# Nanobody design against ribosome-binding factor A

The target was ribosome-binding factor A from Burkholderia vietnamiensis.

Target sequence: MSRKRTSPNRNVQIADQIQRDLSELIMREVKDPRIGIVTIQSVELTPDYAHAKVYFTALTGDPEKTQEALNHASGHLHNLLFKRLHIHTVPTLHFHYDQTIEKAVEMSRLIKEANSTRAKDDDEAGAPAQDD

Starting nanobody, numbered sequentially along the chain: QVQLQESGGGLVQAGGSLRLSCAGSGRTDDLYYSAWFRQAPGKEREFVSSIRKDGSGIVYRDSVKGRFTIARDNAANAVYLQMNSLKPEDTAVYYCAAQDAYTQELYWGQGTQVTVSS

Predicted starting complex, target first:
């Protein structure tokens, strides 16, 4: 990193922008029925910005088939992303389903929903110890 | 912000029909995916059906294909689930969900009980 050339904040900002743009592009532009409700959880860029590992969870459908469909569409998505971002180099996209990430995200949502409906009313149930 | 409210649940005999509605309020303009899920006591929540804002991308869980029909009325900000030929195994709390296309935020309704007696 002899070069900050880009600060850590800029790398994160680029990855976050790719994540948001991919979410919208997948929903609006990819009509493959094997791709249902997906959430792009994170984008990992290589140091040279040539490749992006795109981690996703799938709320619907078969995760393995969803991954195949997303990777099949990756060239199309890359072209759309290139048009949208107007940056000189857009990374190639490699979609990766991670069952561990999916389970963690689902558990966090269930805990948040349960807490919003009961936690304030029922504060002695030992539930507070669980939200660590 | 965004709120989803299910209605139309109730008690019905096996072979009967129910129509669930999911009404959205708040900032609903960017909700692109809508879906129905259900959860029976002691079981994991499971996907039932989904539809895109433009009416495409309709998907059904295999066990409900041919019996359930999802539909969307964008003017009413509503999503419907027509459930025909109901079976006792369809008994569950049914939740509607919607995902914002830009933020990816997933919103859930409070659920509506469907009970199918044999």
């Amino acid at each position: 990193m002899s070069r900050k050339r880009t600060s850590p904040n800029r790398n994160v900002q680029i990855a976050d922008q790719i994540q948001r743009d991919l979410s919208e592009l997948i929903m609006r532009e990819v009509k493959d029925p094997r791709i249902g409700i997906v959430t792009i959880q994170s984008v990992e860029l290589t140091p040279d910005y040539a490749h992006a590992k795109v981690y996703f969870t799938a709320l619907t459908g078969d995760p393995e088939k969803t991954q195949e469909a997303l990777n099949h569409a990756s060239g199309h998505l890359h072209n759309l992303l290139f048009k949208r971002l107007h940056i000189h180099t857009v990374p190639t996209l490699h979609f990766h389903y991670d069952q561990t990430i999916e389970k963690a995200v689902e558990m966090s949502r269930l805990i948040k929903e349960a807490n919003s409906t009961r936690a304030k009313d029922d504060d002695e149930a030992g539930a507070p110890a669980q939200d660590d | 912000q965004v709120q989803l409210q299910e209605s139309g649940g109730g008690l019905v005999q096996a072979g009967g029909s129910l129509r669930l509605s999911c009404a959205g309020s708040g900032r609903t303009d960017d909700l692109y995916y809508s879906a129905w899920f259900r959860q029976a006591p002691g079981k994991e929540r499971e996907f039932v059906s989904s539809i895109r804002k433009d009416g495409s991308g309709i998907v059904y869980r295999d066990s409900v294909k041919g019996r359930f029909t999802i539909a969307r009325d964008n003017a009413a900000n509503a999503v419907y689930l027509q459930m025909n030929s109901l079976k006792p195994e369809d008994t569950a709390v049914y939740y509607c969900a919607a995902q914002d296309a830009y933020t990816q935020e997933l919103y859930w309704g409070q659920g509506t009980q469907v009970t199918v007696s044999s």

All structures and binding effects described here came from computation, not experiment.

1. The first variant changed the binder's Arg52 to Met in CDR2. The arginine had hydrogen-bonded to the backbone of target Val30 and lain against target Lys31, despite their like charges. The swap was predicted to be severely damaging, and Arg52 stayed. No reliable binding pose emerged. Methionine's side chain cannot donate hydrogen bonds, so losing the backbone bond probably outweighed any relief from charge repulsion.

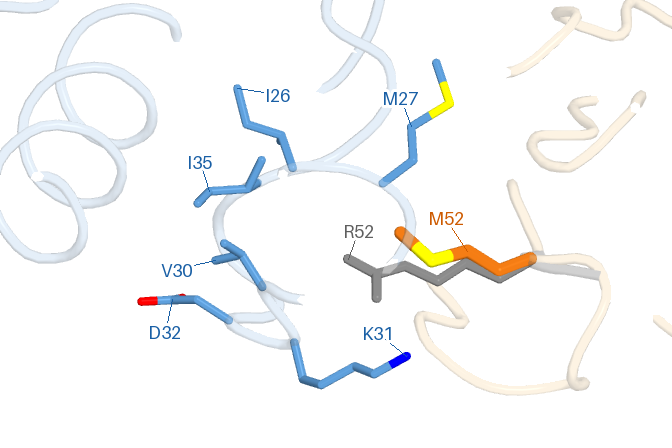
Arg52 to Met, overlaid on the earlier pose, with the old side chain gray, the new one orange and target residues including Val30 and Lys31 blue. Here and below, any dashes link polar atoms that lie close in one sampled model; a bond that most other predictions lack is treated as absent in the text.

2. Arg52 to Asp was paired with Leu106 to Tyr in CDR3. The arginine had contacted target Val30 and Lys31, and the leucine target Leu59. Predictions marked the pair as highly damaging, leaving the starting design in place. The complex could not be modelled with confidence. Aspartate complements lysine's charge but cannot donate to backbone carbonyls, although the bulky tyrosine may also have been responsible.

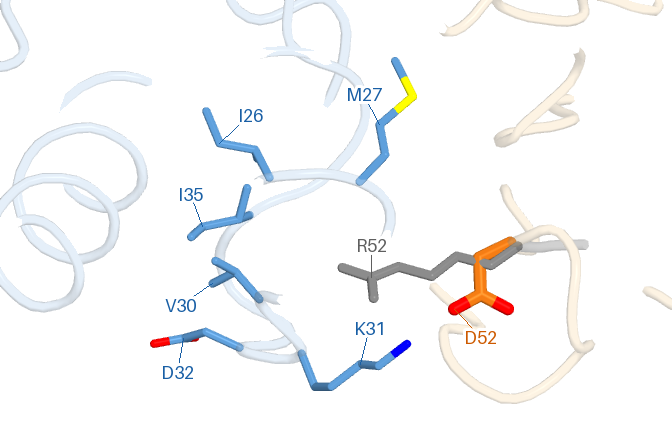
Arg52 to Asp, overlaid on the earlier pose near target Val30 and Lys31.

3. Leu106 to Ile reshaped the side chain resting on target Leu59. This was predicted to be advantageous and became the best design so far. Ile106 touched both Ile37 and Leu59 of the target, while binder Arg52 gained a hydrogen bond to the backbone of target Ile35. Branching closer to the main chain may have suited this hydrophobic patch.

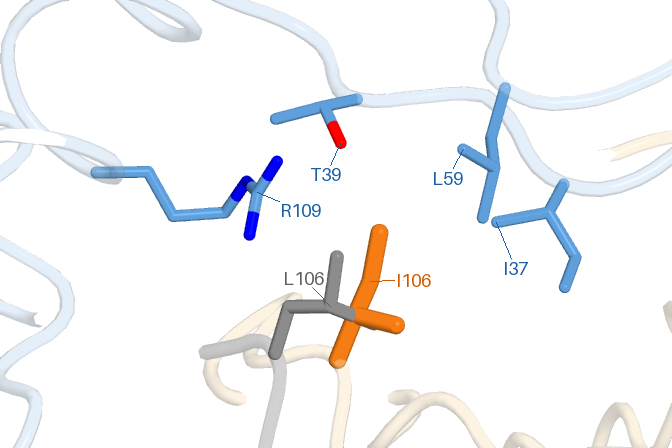
Leu106 to Ile beside target Ile37, Thr39 and Leu59.

4. Arg52 to Tyr replaced a residue that now bonded to the target backbone at Met27, Val30 and Ile35 and leaned on Lys31. The predicted effect was severely damaging, so the swap was dropped. The binder's placement was uncertain. A rigid ring with one hydroxyl probably could not reproduce arginine's spread of hydrogen bonds.

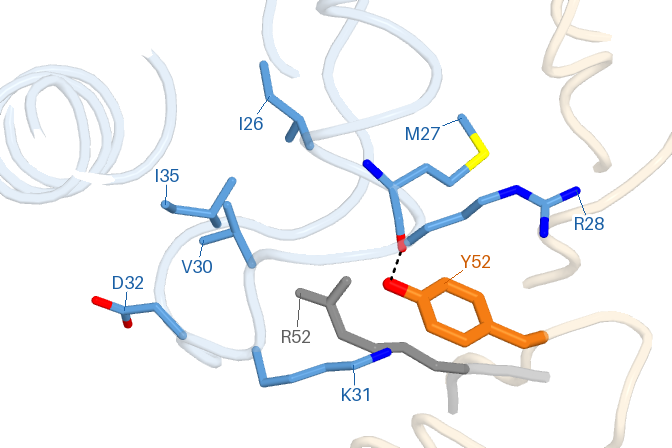
Arg52 to Tyr among target Met27, Val30 and Ile35.

5. Ile106 to Met altered the binder's contact with target Ile37 and Leu59. It was predicted to be damaging, and isoleucine was retained. Methionine kept Leu59 but lost Ile37, suggesting that shape mattered here as well as hydrophobicity.

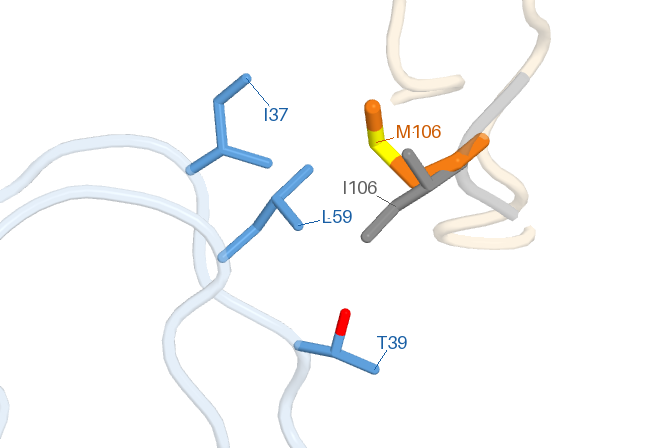
Ile106 to Met near target Ile37 and Leu59.

6. Two CDR3 swaps came together, Gln99 to His and Gln104 to Asn. Gln99 had touched target Met27 and Ile37 and bonded to the Val38 backbone. Gln104 had touched target Ser23, Thr39 and Ile40 and bonded to the Ile40 backbone. The combination was computed to be strongly damaging and was discarded. It gave no dependable pose. Either swap could have displaced a backbone hydrogen bond, but this variant could not separate them.

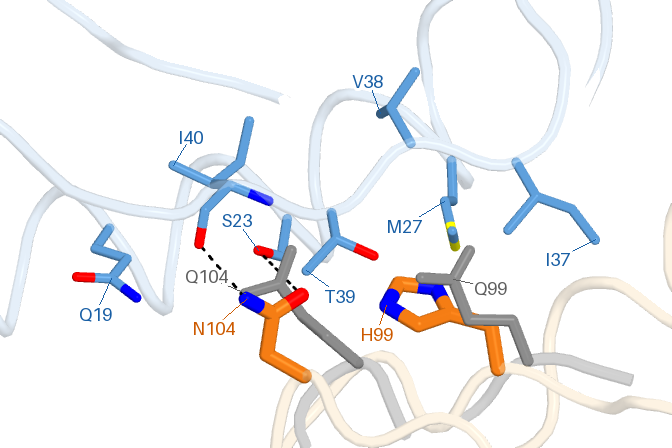
Gln99 to His and Gln104 to Asn along target Val38, Thr39 and Ile40.

7. Gln104 to Trp was tried alone, replacing the amide that lay against target Ser23, Thr39 and Ile40 and bonded to the Ile40 backbone. A severely damaging effect was predicted, and Gln104 remained. No trustworthy contacts could be assigned. The large indole probably fitted poorly between the target's helix and strand and could not mimic the amide's bonding.

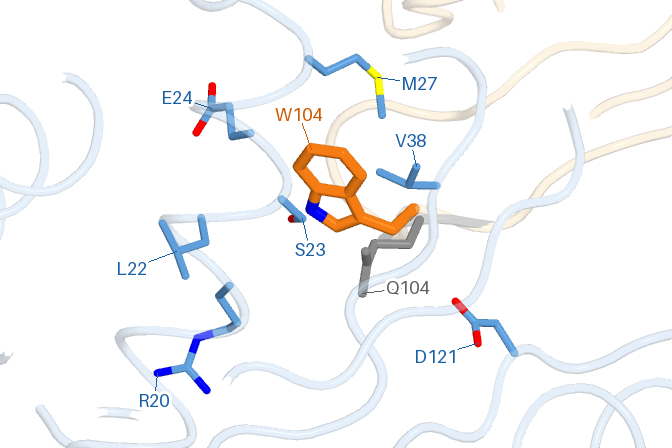
Gln104 to Trp, overlaid on the earlier pose near target Ser23, Met27 and Val38.

8. Gly57 to Val in CDR2 accompanied Ala101 to Ile in CDR3. The glycine had made no consistent contact, while the alanine had touched target Met27 and bonded through its own backbone to target Ser23. Together they were predicted to be advantageous, and both were carried forward. Val57 met target Lys31 and Pro33, and Ile101 kept the Ser23 bond while covering target Glu24, Met27 and Arg28. Binder Tyr102 gained a hydrogen bond to Arg28, though binder Arg52 lost its bond to Ile35. Added nonpolar packing probably helped, but neither swap could be credited alone.

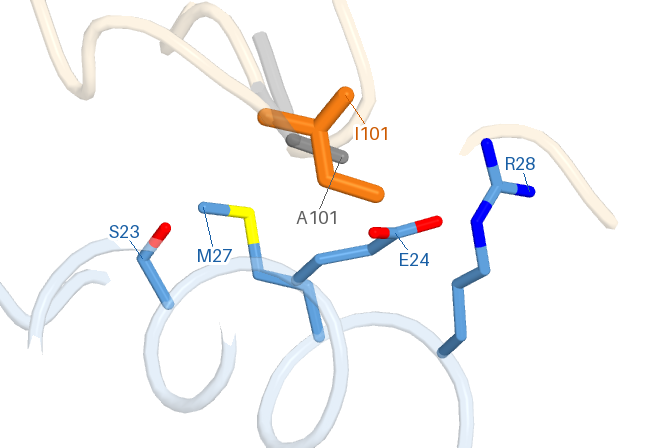
Ala101 to Ile beside target Ser23, Glu24, Met27 and Arg28.

9. Arg52 to Tyr was combined with Ile106 to Phe. The arginine had bonded to the target backbone at Ile26, Met27 and Val30, and the isoleucine had touched target Ile37 and Leu59. This variant was predicted to be highly damaging and was set aside. Its pose was unresolved. The tyrosine swap had done similar harm alone, so phenylalanine's effect remained unknown.

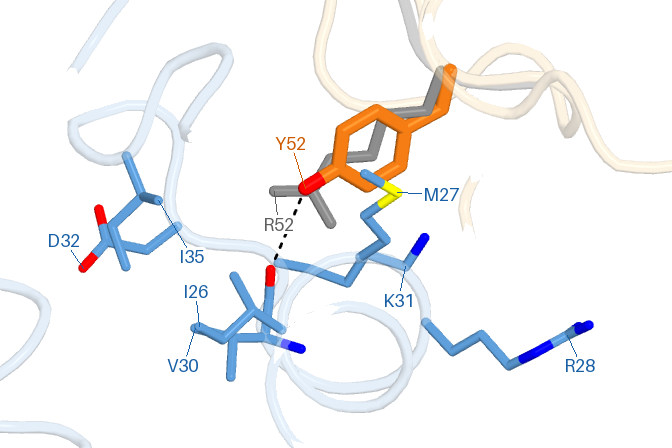
Arg52 to Tyr near target Ile26, Met27 and Val30.

10. In CDR1, Tyr33 to Ile replaced a ring lying against target Gly36 and Ile37. The swap was predicted to be advantageous, giving a new best design so far. Ile33 kept both contacts and added target Met27, which binder Gln99 stopped touching. Binder Arg52 regained its bond to the target's Ile35 backbone. A compact hydrophobic side chain may have let this target loop settle more closely against the binder.

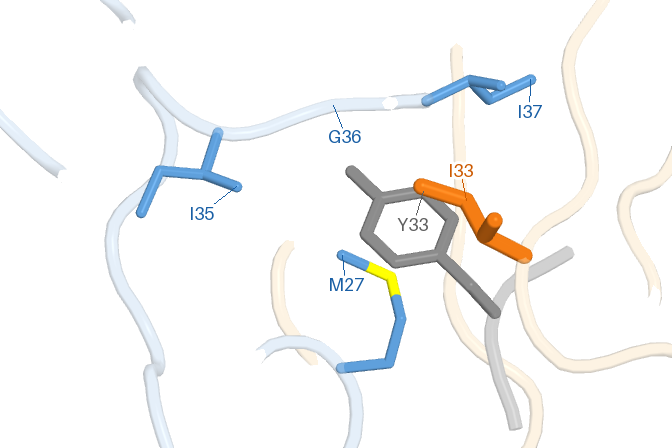
Tyr33 to Ile beside target Met27, Gly36 and Ile37.

11. Gln104 to Asn, now alone, shortened the side chain contacting target Ser23, Thr39 and Ile40. The change was predicted to be damaging, and glutamine stayed. Asn104 kept the Ile40 backbone bond and added a bond to Ser23, but packed only against Thr39. Binder Ile101 also lost its Ser23 bond. Glutamine's extra methylene apparently allowed bonding and broad packing together.

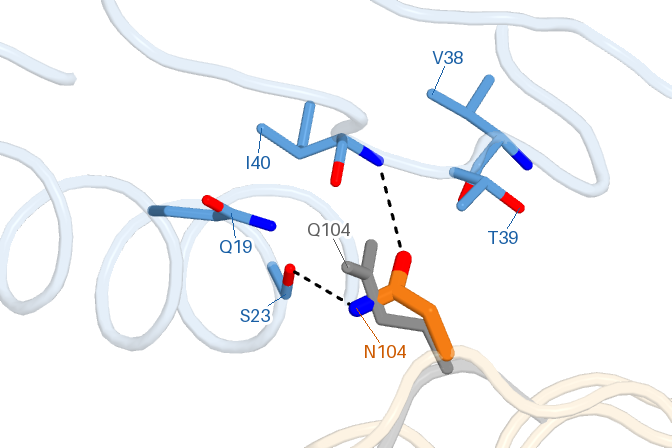
Gln104 to Asn near target Ser23, Thr39 and Ile40.

12. Ser56 to Thr added a methyl group to a CDR2 residue that only grazed target Lys31. It was predicted to be tolerated, without clear benefit, and was not adopted. Threonine also just brushed Lys31, consistent with a peripheral position. A new hydrogen bond between binder Tyr102 and target Glu24 brought no evident gain.

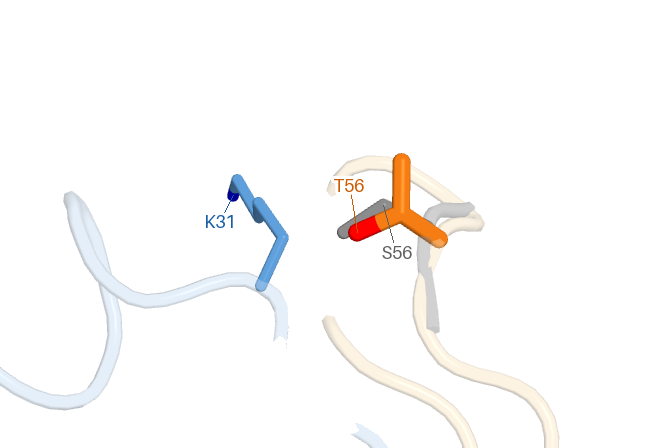
Ser56 to Thr beside target Lys31.

13. Tyr32 to His changed a CDR1 ring resting on target Met27 and Arg28. The prediction was neutral, so tyrosine remained. Histidine made only glancing contact with Arg28, suggesting that the original packing contributed little.

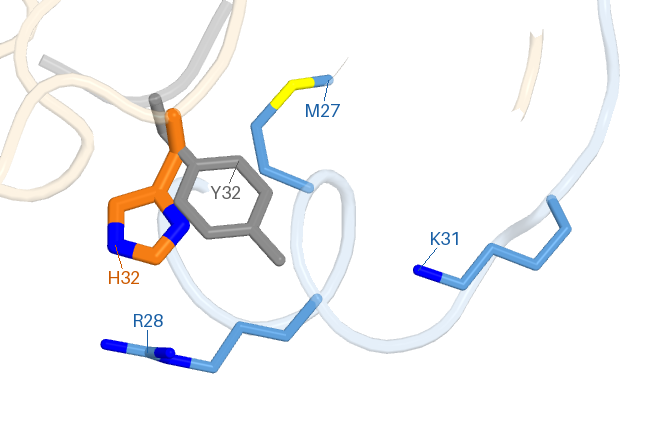
Tyr32 to His near target Met27 and Arg28.

14. Ile101 to Val trimmed the residue that covered target Glu24, Met27 and Arg28 and bonded to Ser23. This was computed to be tolerated, leaving the best design so far unchanged. Valine kept the packing but lost the bond. Elsewhere, binder Gln99 regained target Met27 and binder Ile33 lost target Gly36. A smaller branched side chain seemed sufficient for this helix surface.

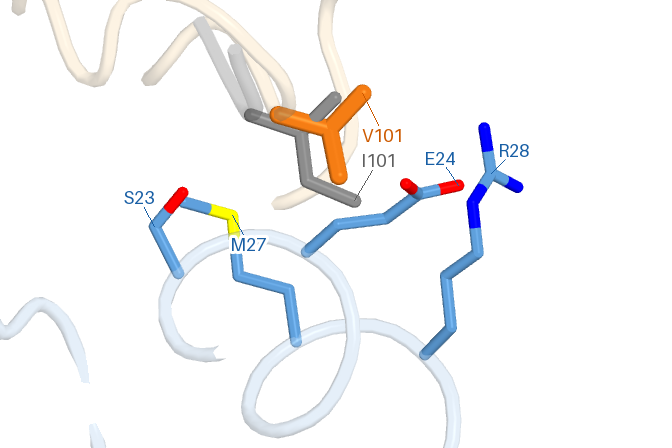
Ile101 to Val beside target Glu24, Met27 and Arg28.

15. Arg52 to Lys exchanged the side chain bonded to the target backbone at Met27, Val30 and Ile35. The swap was predicted to be tolerated, though arginine was kept. Lysine held the Met27 and Val30 bonds, losing both the Ile35 bond and the close approach to target Lys31's charge. Binder Gln99 again touched Met27. The position appeared to need a long, positively charged hydrogen-bond donor.

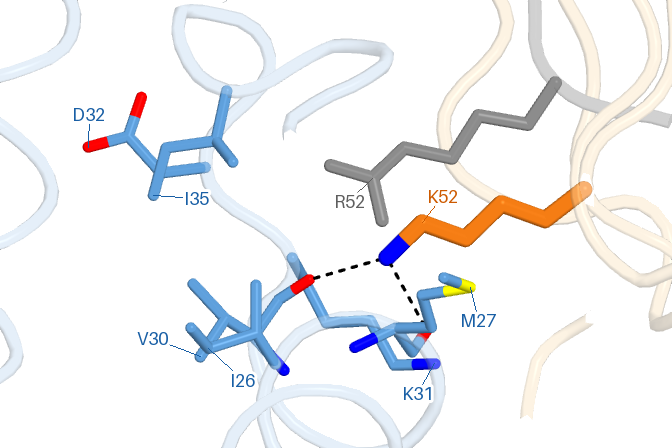
Arg52 to Lys among target Met27, Val30 and Ile35.

16. Asp54 to Gly in CDR2 was paired with Tyr102 to Phe in CDR3. The aspartate had formed a salt bridge with target Lys31, while the tyrosine had touched target Glu24 and bonded to Arg28. The predicted effect was neutral, and neither swap was retained. Gly54 made no lasting contact, and Phe102 kept only Glu24. The lost polar contacts may have been worth little, or were offset by a new bond from binder Arg52 to the target's Asp32 backbone.

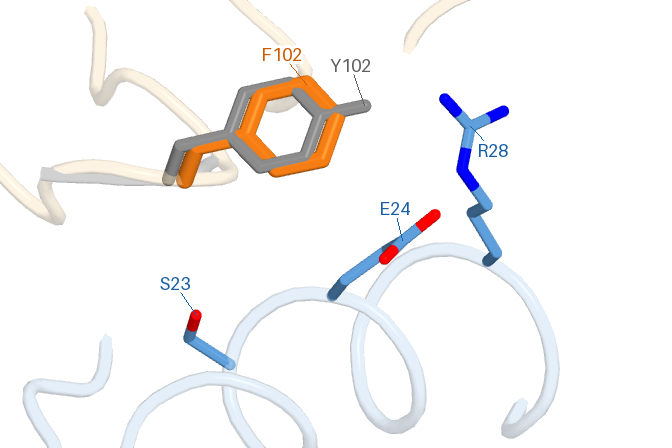
Tyr102 to Phe near target Glu24 and Arg28.

17. Gln99 to Met came with Tyr102 to Asn. The glutamine had touched target Ile37 and bonded to Thr39 and the Val38 backbone, and the tyrosine had engaged target Glu24 and Arg28. The pair was predicted to be damaging and was rejected. Met99 lay against target Met27 and Ile37 without hydrogen bonds, and Asn102 had no stable partner, although binder Gln104 gained a bond to target Ser23. Lost strand bonds, lost aromatic packing or both could explain the result.

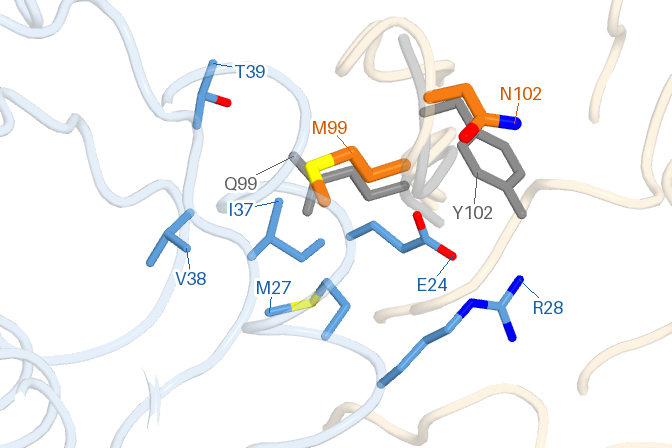
Gln99 to Met and Tyr102 to Asn near target Glu24, Met27, Ile37 and Val38.

The best design overall carried Tyr33 to Ile, Gly57 to Val, Ala101 to Ile and Leu106 to Ile. Together these were predicted to be strongly advantageous over the start, with a confidently modelled interface.

Final sequence: QVQLQESGGGLVQAGGSLRLSCAGSGRTDDLYISAWFRQAPGKEREFVSSIRKDGSVIVYRDSVKGRFTIARDNAANAVYLQMNSLKPEDTAVYYCAAQDIYTQEIYWGQGTQVTVSS

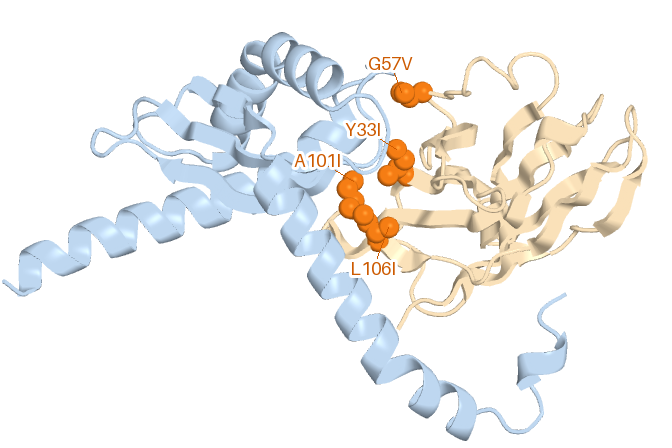
The whole final complex, with the target pale blue, the binder pale orange and side chains differing from the start as orange spheres.

For this target, the predictions favored hydrogen bonds to its backbone, surrounded by compact hydrophobic packing. Binder position 52 called for Arg or Lys to reach the backbone around target Met27 and Val30. Gln104 suited the strand at target Ile40. Gln99 appeared useful at target Val38 and Thr39, though it was never changed alone.

Branched nonpolar side chains were favored nearby: Ile33 against target Met27, Gly36 and Ile37, Ile106 against target Ile37 and Leu59, and Ile or Val at 101 against the helix, alongside Val57 near target Pro33. The binder's framework residues Phe37, Phe47 and Trp108 covered the patch at target Leu59 and Thr60 but went untested. Binder positions 32, 54 and 56 showed some latitude, and 102 accepted Phe in a paired swap.

The predictions argued against Met or Tyr at 52, Asn or Trp at 104, and Met at 106. Asp at 52 and aromatic residues at 106 also warranted caution, though they appeared only in paired swaps.